# Side-chain substitutions in a minibinder against a Tox-SHH domain-containing protein

The site on the Tox-SHH domain-containing protein from Candidatus Nucleicultrix amoebiphila posed a problem of mixed chemistry: a largely helical surface where flexible, positively charged lysines and arginines lay among aliphatic and small polar side chains.

Target sequence: MGEYRHTGGHHVHAKKAFEGHINYDPKKGFSISNEYMKSLGIDHLKVTSTQRRLFGELAKSGKPNTLKEHTRIAVESLVSGGEGKLTYNQARNIVSKSLKSLKAANVKTPTTIPWNS

Starting 93-residue minibinder: QLDDEFSSEPLRLLRRILERRADRGDPEAEAVLRAIDRNLDGDDADDAIAAAYDAALSNSDETYSLGFVVFYFLVALKNGDTDDAEELAREVA

Computed backbone of the complex, before any changes:
């Protein structure tokens, strides 16, 4: 796992959340490779589908669009979309590395709720 | 391993900083400190990390709250990244 330009695969924090953010580069977004997901028996489409559903719920909730909510969605999409093949402990470890990447790039606030149009 | 790791100098520094912020009336620092202290008496670093994560989700709408910094600190410490843990502890000061 690492920068998307090297790993491909799945952006741990959804890249669409940061479209238009001056400091965000999706090629540098922290990602898990398709090989990593396949080795665990994880269907990448189920992870993304879970992400999309949870962002839809965020949009309907009236909660503010914050990095906190996006972090919660990242953890849940890995666990639930991965059908329990990643534990919550493993998902939190992965997501902390994604937070480190965003912090290093000075990306503190999402610009949009993905798939909310 | 948790008892040995979380008795280390970086953890003592984090606890001192959180206690200082709690003494100054920071309710997030007080909540986070209570959450991790209840779980640091256990043998499992993952329980302390989960508690810090849950505290972060419950206590602030801020983009990069104190609770998320503590959560990241505990993951770094579990992974042996002590330089990252010390840098993060200074940020919460």
């Amino acid at each position: 796992m690492g920068e998307y330009r090297h790993t491909g695969g799945h952006h741990v924090h959804a890249k669409k959340a940061f479209e238009g953010h001056i400091n965000y580069d999706p090629k540098k977004g922290f990602s898990i490779s398709n090989e990593y997901m396949k080795s665990l028996g994880i269907d990448h489409l189920k992870v993304t589908s879970t992400q999309r559903r949870l962002f839809g719920e965020l949009a309907k909730s009236g909660k503010p669009n914050t990095l906190k909510e996006h972090t919660r969605i990242a953890v849940e999409s890995l666990v639930s979309g991965g059908e329990g093949k990643l534990t919550y402990n493993q998902a939190r470890n992965i997501v902390s590395k994604s937070l480190k990447s965003l912090k290093a790039a000075n990306v503190k606030t999402p610009t949009t709720i993905p798939w909310n149009s | 391993q948790l008892d040995d790791e979380f008795s280390s100098e970086p953890l003592r520094l984090l606890r001192r900083i959180l206690e200082r912020r709690a003494d100054r009336g920071d309710p997030e620092a007080e909540a986070v400190l209570r959450a991790i202290d209840r779980n640091l008496d256990g043998d499992d670093a993952d329980d302390a990390i989960a508690a810090a994560y849950d505290a972060a989700l419950s206590n602030s709408d801020e983009t990069y709250s104190l609770g998320f910094v503590v959560f990241y600190f505990l993951v770094a410490l579990k992974n042996g990244d002590t330089d990252d843990a010390e840098e993060l502890a200074r940020e919460v000061a």

Each candidate carried one substitution and was compared with the parent, the best design up to that point. All structures and all effects on binding, whatever their direction, were computed rather than measured.

## Histidine in place of Leu57

Leu57, in binder helix 3, lay against target Lys68 and hydrogen-bonded to it through the backbone. Introducing histidine greatly decreased predicted affinity. No reliable binding pose emerged; a rigid, polar ring may have suited the lysine's hydrocarbon stem poorly.

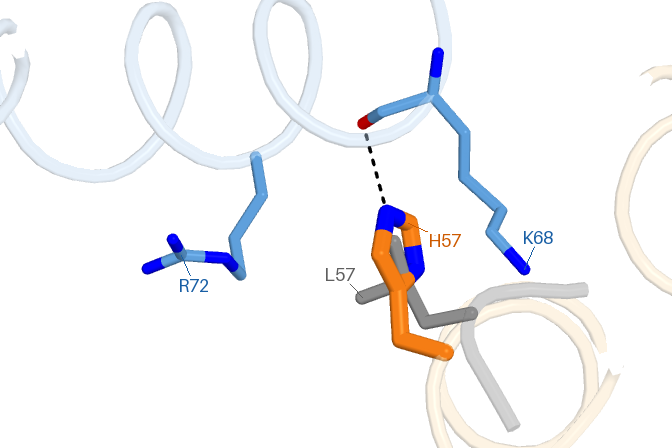
Histidine (orange) in place of Leu57 (gray), with target Lys68 and Arg72 (blue). Throughout, dashed lines are the polar contacts of just the one model drawn; the description keeps to bonds found in a majority of the models.

## Tyrosine in place of Val75

The binder's Val75, in helix 4, touched target Asn93 and Ser96. With tyrosine there, modelled binding became much worse. The candidate could not be placed with confidence, possibly because the ring was too bulky.

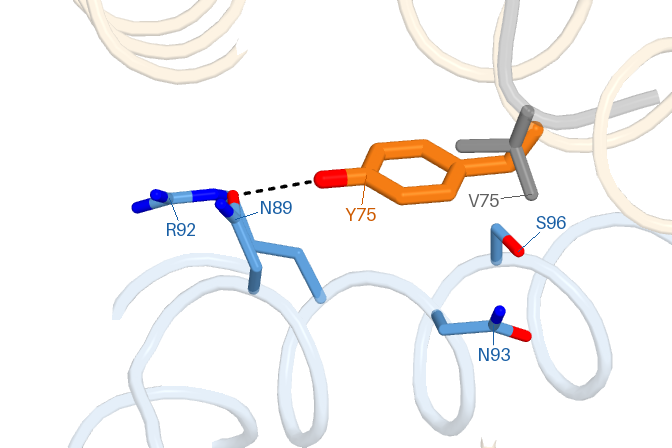
Tyrosine in place of binder Val75, with target Asn89, Arg92, Asn93 and Ser96.

## Lysine in place of Glu62

Glu62, in a binder loop, had no persistent target contact. The result for lysine was that predicted binding held roughly steady, and the parent was retained. Lysine also found no lasting partner, which probably explained the tolerance of reversed charge.

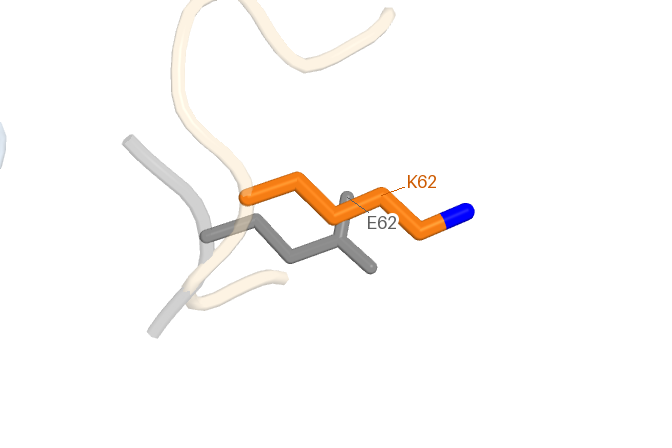
Lysine in place of Glu62, with no target residue near enough to draw.

## Histidine in place of Tyr53

Tyr53, in binder helix 3, rested against target Val75 and Arg92. Once histidine was introduced, the computed interaction weakened sharply. The pose became uncertain, suggesting that the smaller ring covered this patch inadequately.

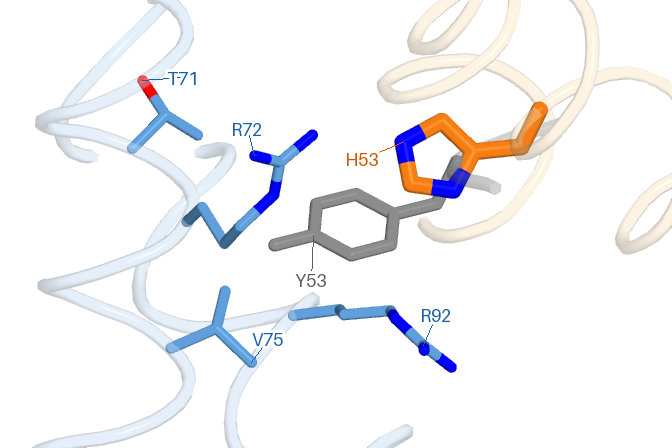
Histidine in place of Tyr53, with target Thr71, Arg72, Val75 and Arg92.

## Lysine in place of Tyr53

Lysine was next tried in place of the same tyrosine, beside target Val75 and Arg92. The prediction was much looser binding. No dependable pose was found; the ring was gone, and target Arg92 probably repelled the added charge.

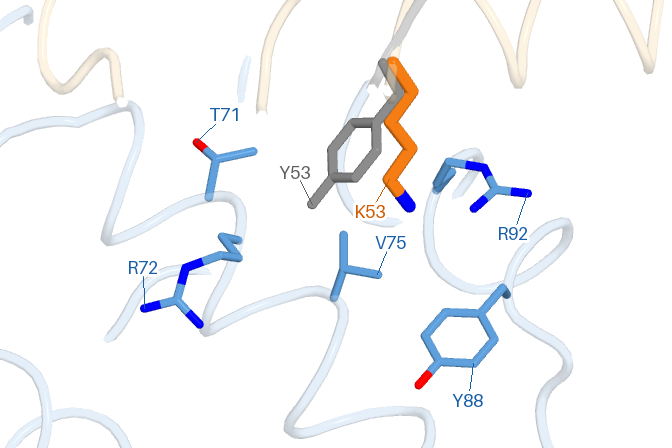
Lysine in place of Tyr53, overlaid on the parent's pose, with target Thr71, Arg72, Val75, Tyr88 and Arg92.

## Methionine in place of Leu57

The binder's Leu57 contacted only target Lys68. Introducing methionine greatly increased predicted affinity, and this candidate became the parent. Met57 kept the Lys68 interactions and also reached target Arg72. Elsewhere, binder Thr63 gained contact with target Lys68 and Leu99, while binder Tyr64 and Phe71 left target Lys103 and Leu99, respectively. Unlike histidine, a flexible nonpolar chain could plausibly lie along the stems of both basic residues.

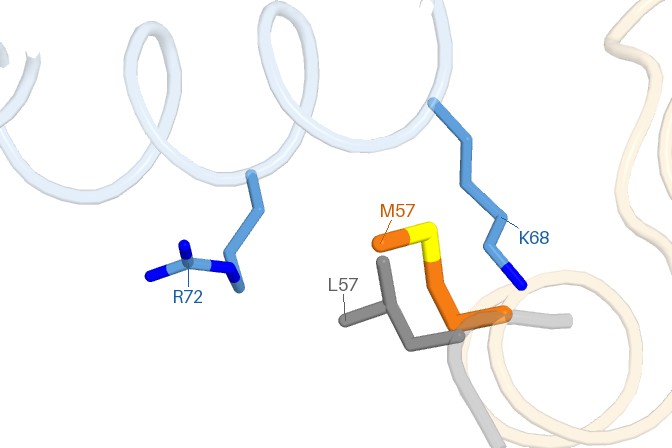
Methionine in place of Leu57, with target Lys68 and Arg72.

## Threonine in place of Val75

Binder Val75 still met target Asn93 and Ser96. When it came to threonine, predicted binding got much worse. Thr75 kept only Ser96, and the binder loop's contacts shifted, with Thr63 losing target Lys68 and Leu99. Threonine resembles valine in shape but carries a hydroxyl, so, taken with the tyrosine result, the position appeared to need both compactness and nonpolarity.

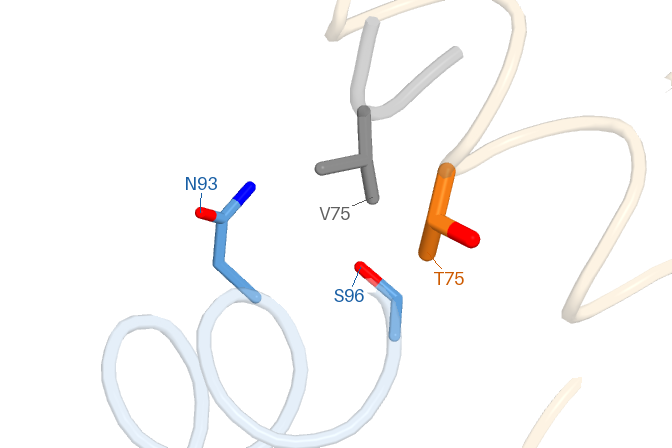
Threonine in place of binder Val75, with target Asn93 and Ser96.

## Serine in place of Asp84

Asp84, in binder helix 5, formed a salt bridge with target Lys100. For serine, computed binding deteriorated markedly. Ser84 hydrogen-bonded to that lysine and binder Asp81 took up a salt bridge to it, but binder Thr63 and Tyr72 lost target Lys68 and Lys103, respectively. The new arrangement apparently could not replace the original ion pair.

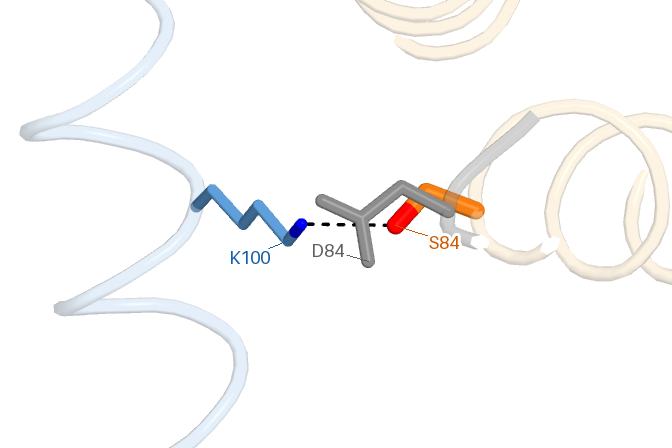
Serine in place of Asp84, with target Lys100.

## Aspartate in place of Tyr64

In the parent, loop residue Tyr64 leaned on target Lys108. Once aspartate was introduced, the modelled interaction strengthened, and the substitution was carried forward. Asp64 formed a salt bridge with Lys108 and touched target Lys103, suggesting that complementary charge served better here than aromatic bulk.

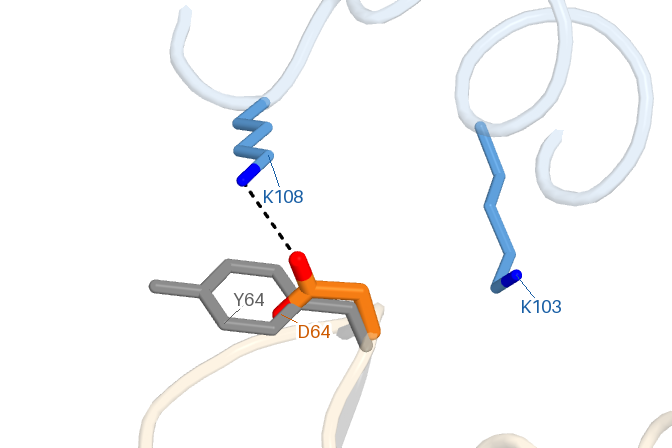
Aspartate in place of Tyr64, with target Lys103 and Lys108.

## Aspartate in place of Ala76

Ala76, in binder helix 4, only grazed target Lys100. Aspartate gave tighter predicted binding, and this candidate became the parent. Asp76 lay against Lys100 and formed a salt bridge with it, probably turning a marginal contact into a useful one.

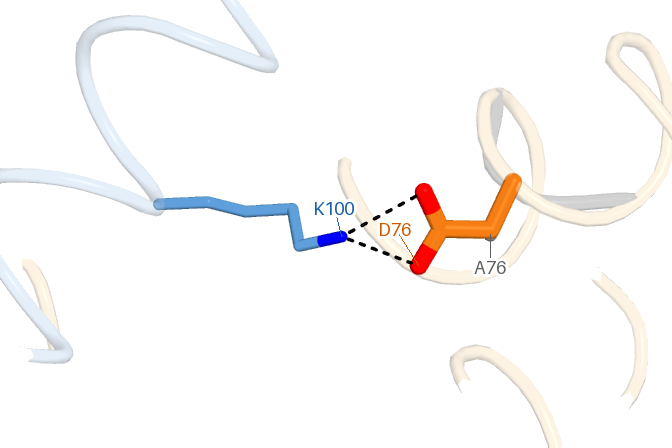
Aspartate in place of Ala76, with target Lys100.

## Isoleucine in place of Leu88

Leu88, in binder helix 5, made glancing contact with target Lys103. Introducing isoleucine greatly decreased predicted affinity. Ile88 had no stable target contact, and binder Asp64 lost Lys103. These small changes did not explain so large an effect, although beta-branching may have disturbed the helix.

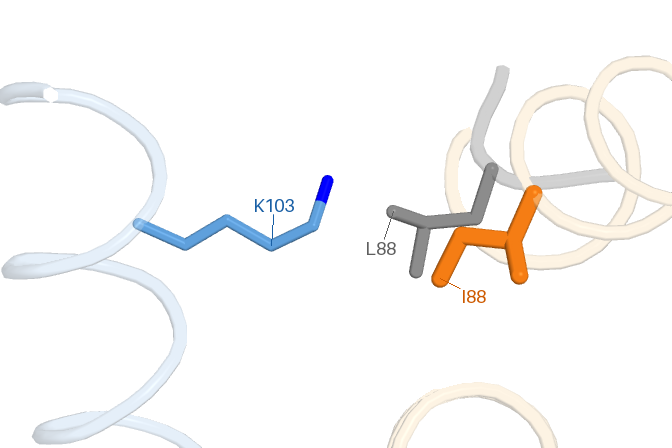
Isoleucine in place of Leu88, with target Lys103.

## Glutamine in place of Tyr53

Binder Tyr53 by now covered target Thr71, Val75 and Arg92. With glutamine, modelled binding became far worse. No trustworthy pose remained, consistent with a polar amide being unable to replace a broad aromatic face.

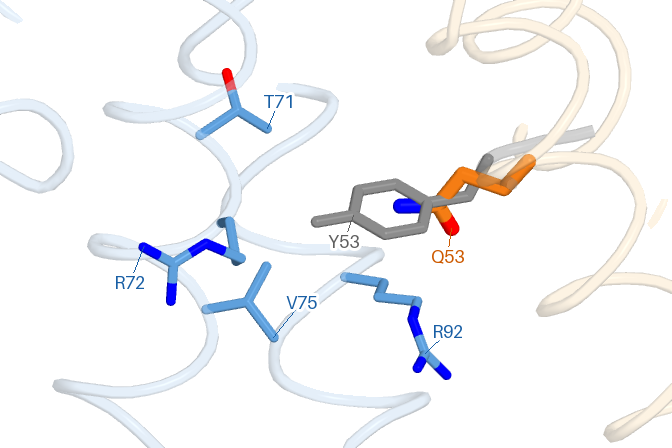
Glutamine in place of Tyr53, with target Thr71, Arg72, Val75 and Arg92.

## Arginine in place of Glu91

Glu91, in binder helix 5, formed a salt bridge with target Lys103. The result for arginine was that predicted binding deteriorated. Arg91 put positive charge near Lys103, and binder Asp64 and Asp76 lost their packing against target Lys103 and Lys100, respectively. Repulsion had probably replaced attraction.

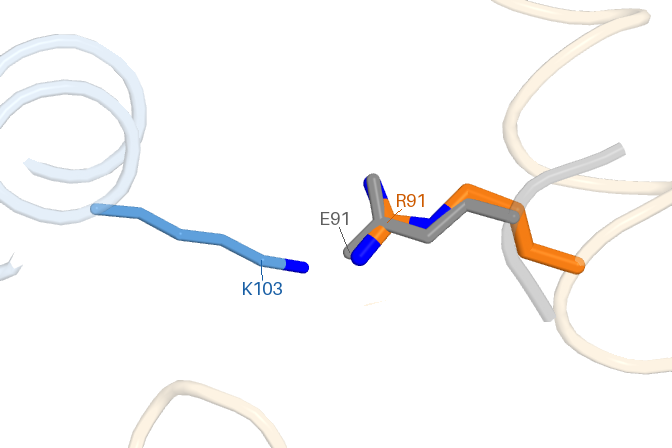
Arginine in place of Glu91, with target Lys103.

## Phenylalanine in place of Glu62

In this parent, Glu62 touched target Lys108. Once phenylalanine was introduced, the computed interaction weakened greatly. Phe62 reached target Leu67, Lys68, Thr71 and Leu99, and binder Tyr72 hydrogen-bonded to the Leu99 backbone. However, binder Glu91 lost its salt bridge, and Asp64 and Asp76 no longer nestled against target Lys103 and Lys100. Accommodating the ring apparently displaced more valuable interactions.

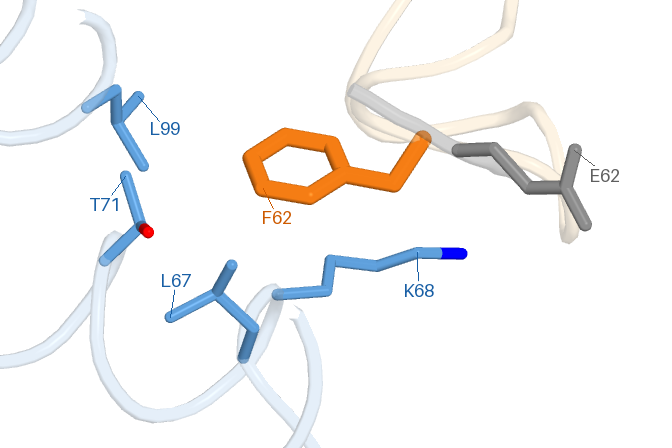
Phenylalanine in place of Glu62, with the parent overlaid on the new pose and target Leu67, Lys68, Thr71 and Leu99 drawn.

## Aspartate in place of Glu91

Binder Glu91, paired with target Lys103, was shortened to aspartate. Looser binding was predicted. Asp91 made no consistent target contact, so the position seemed to require reach as well as negative charge.

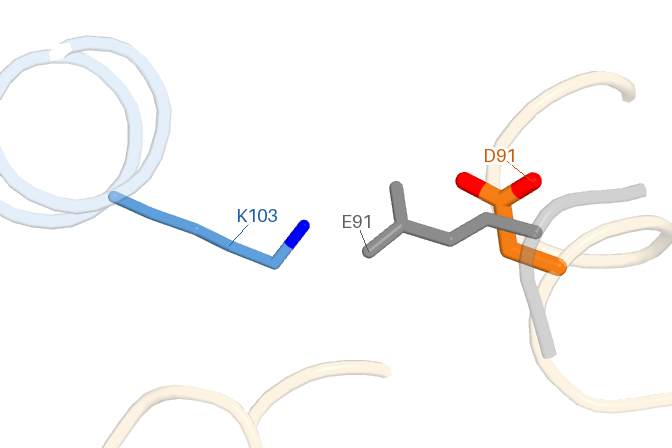
Aspartate in place of Glu91, with target Lys103.

## Leucine in place of Phe71

Phe71, in binder helix 4, contacted target Arg92 and Ser96. Introducing leucine decreased predicted affinity. Leu71 retained only Ser96, which binder Tyr72 lost. Binder Asp46 moved from target Asn89 to Asn93, which binder Ile49 also reached. Leucine was probably too small to span the ring's footprint.

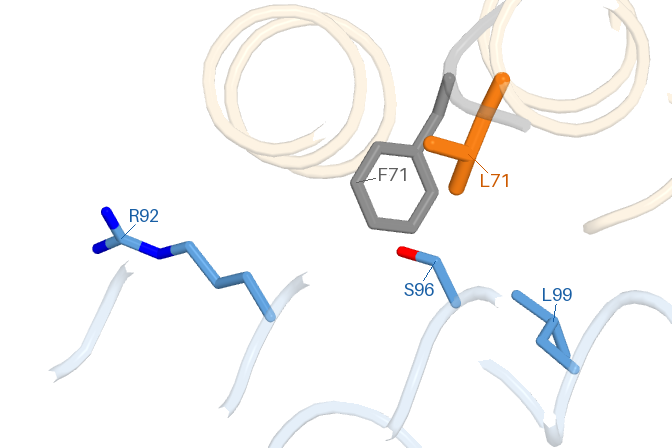
Leucine in place of Phe71, with target Arg92, Ser96 and Leu99.

## Methionine in place of Tyr53

Binder Tyr53 still lay across target Thr71, Val75 and Arg92. With methionine, predicted binding got much worse. Met53 merely brushed Arg92, and binder Asp46, Met57 and Tyr72 lost packing against target Asn89, Arg72 and Ser96, respectively. Alongside histidine, lysine and glutamine, this suggested a need for the large ring that hydrophobicity alone could not meet.

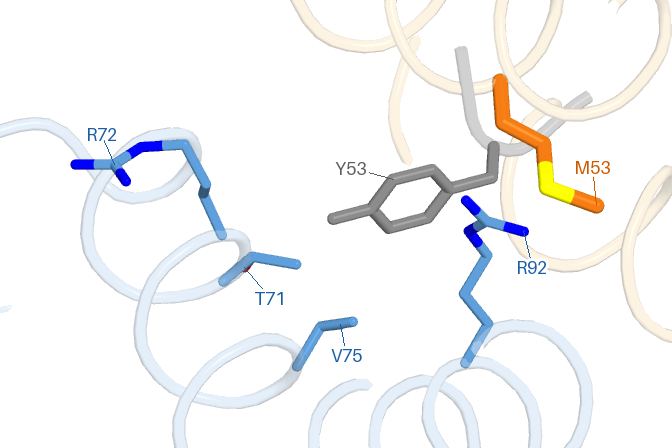
Methionine in place of Tyr53, with target Thr71, Arg72, Val75 and Arg92.

## The resulting design

The best design combined methionine in place of Leu57 with aspartate in place of both Tyr64 and Ala76. Its predicted binding was far better than that of the starting design, and its interface was modelled with confidence.

Final sequence: QLDDEFSSEPLRLLRRILERRADRGDPEAEAVLRAIDRNLDGDDADDAIAAAYDAAMSNSDETDSLGFVVFYFLVDLKNGDTDDAEELAREVA

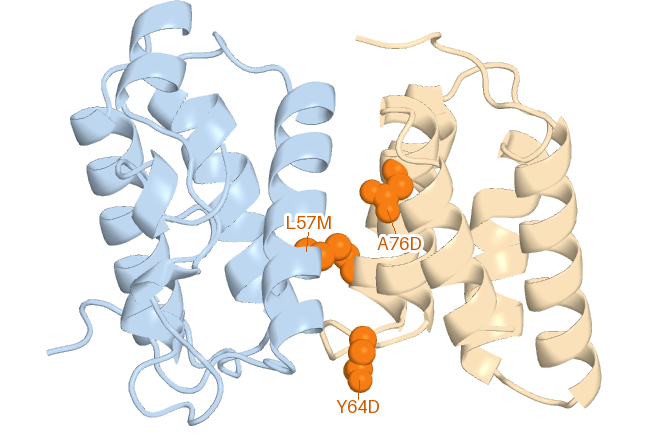
The final complex, with the target pale blue, the binder pale orange, and the substituted Met57, Asp64 and Asp76 side chains as orange spheres.

## What the predictions favored

The predictions favored a closely fitted aromatic and nonpolar patch on the binder: tyrosine at 53 over target Thr71, Val75 and Arg92, flexible methionine at 57 along target Lys68 and Arg72, phenylalanine at 71 against target Arg92 and Ser96, and compact valine at 75 beside target Asn93 and Ser96. Binder Thr63, Phe68 and Tyr72 covered the target's leucines but were never varied.

Beyond that patch, they favored acidic binder residues within reach of the target's lysines: Asp64 for Lys108, Asp76 and Asp84 for Lys100, and the longer Glu91 for Lys103. They disfavored replacing the rings at binder positions 53 and 71, histidine at 57, bulk or polarity at 75, isoleucine at 88, loss of the acid at 84, and reversed charge or shorter reach at 91. Extra nonpolar contact, as with phenylalanine at 62, was also disfavored where it came at the expense of those lysine interactions.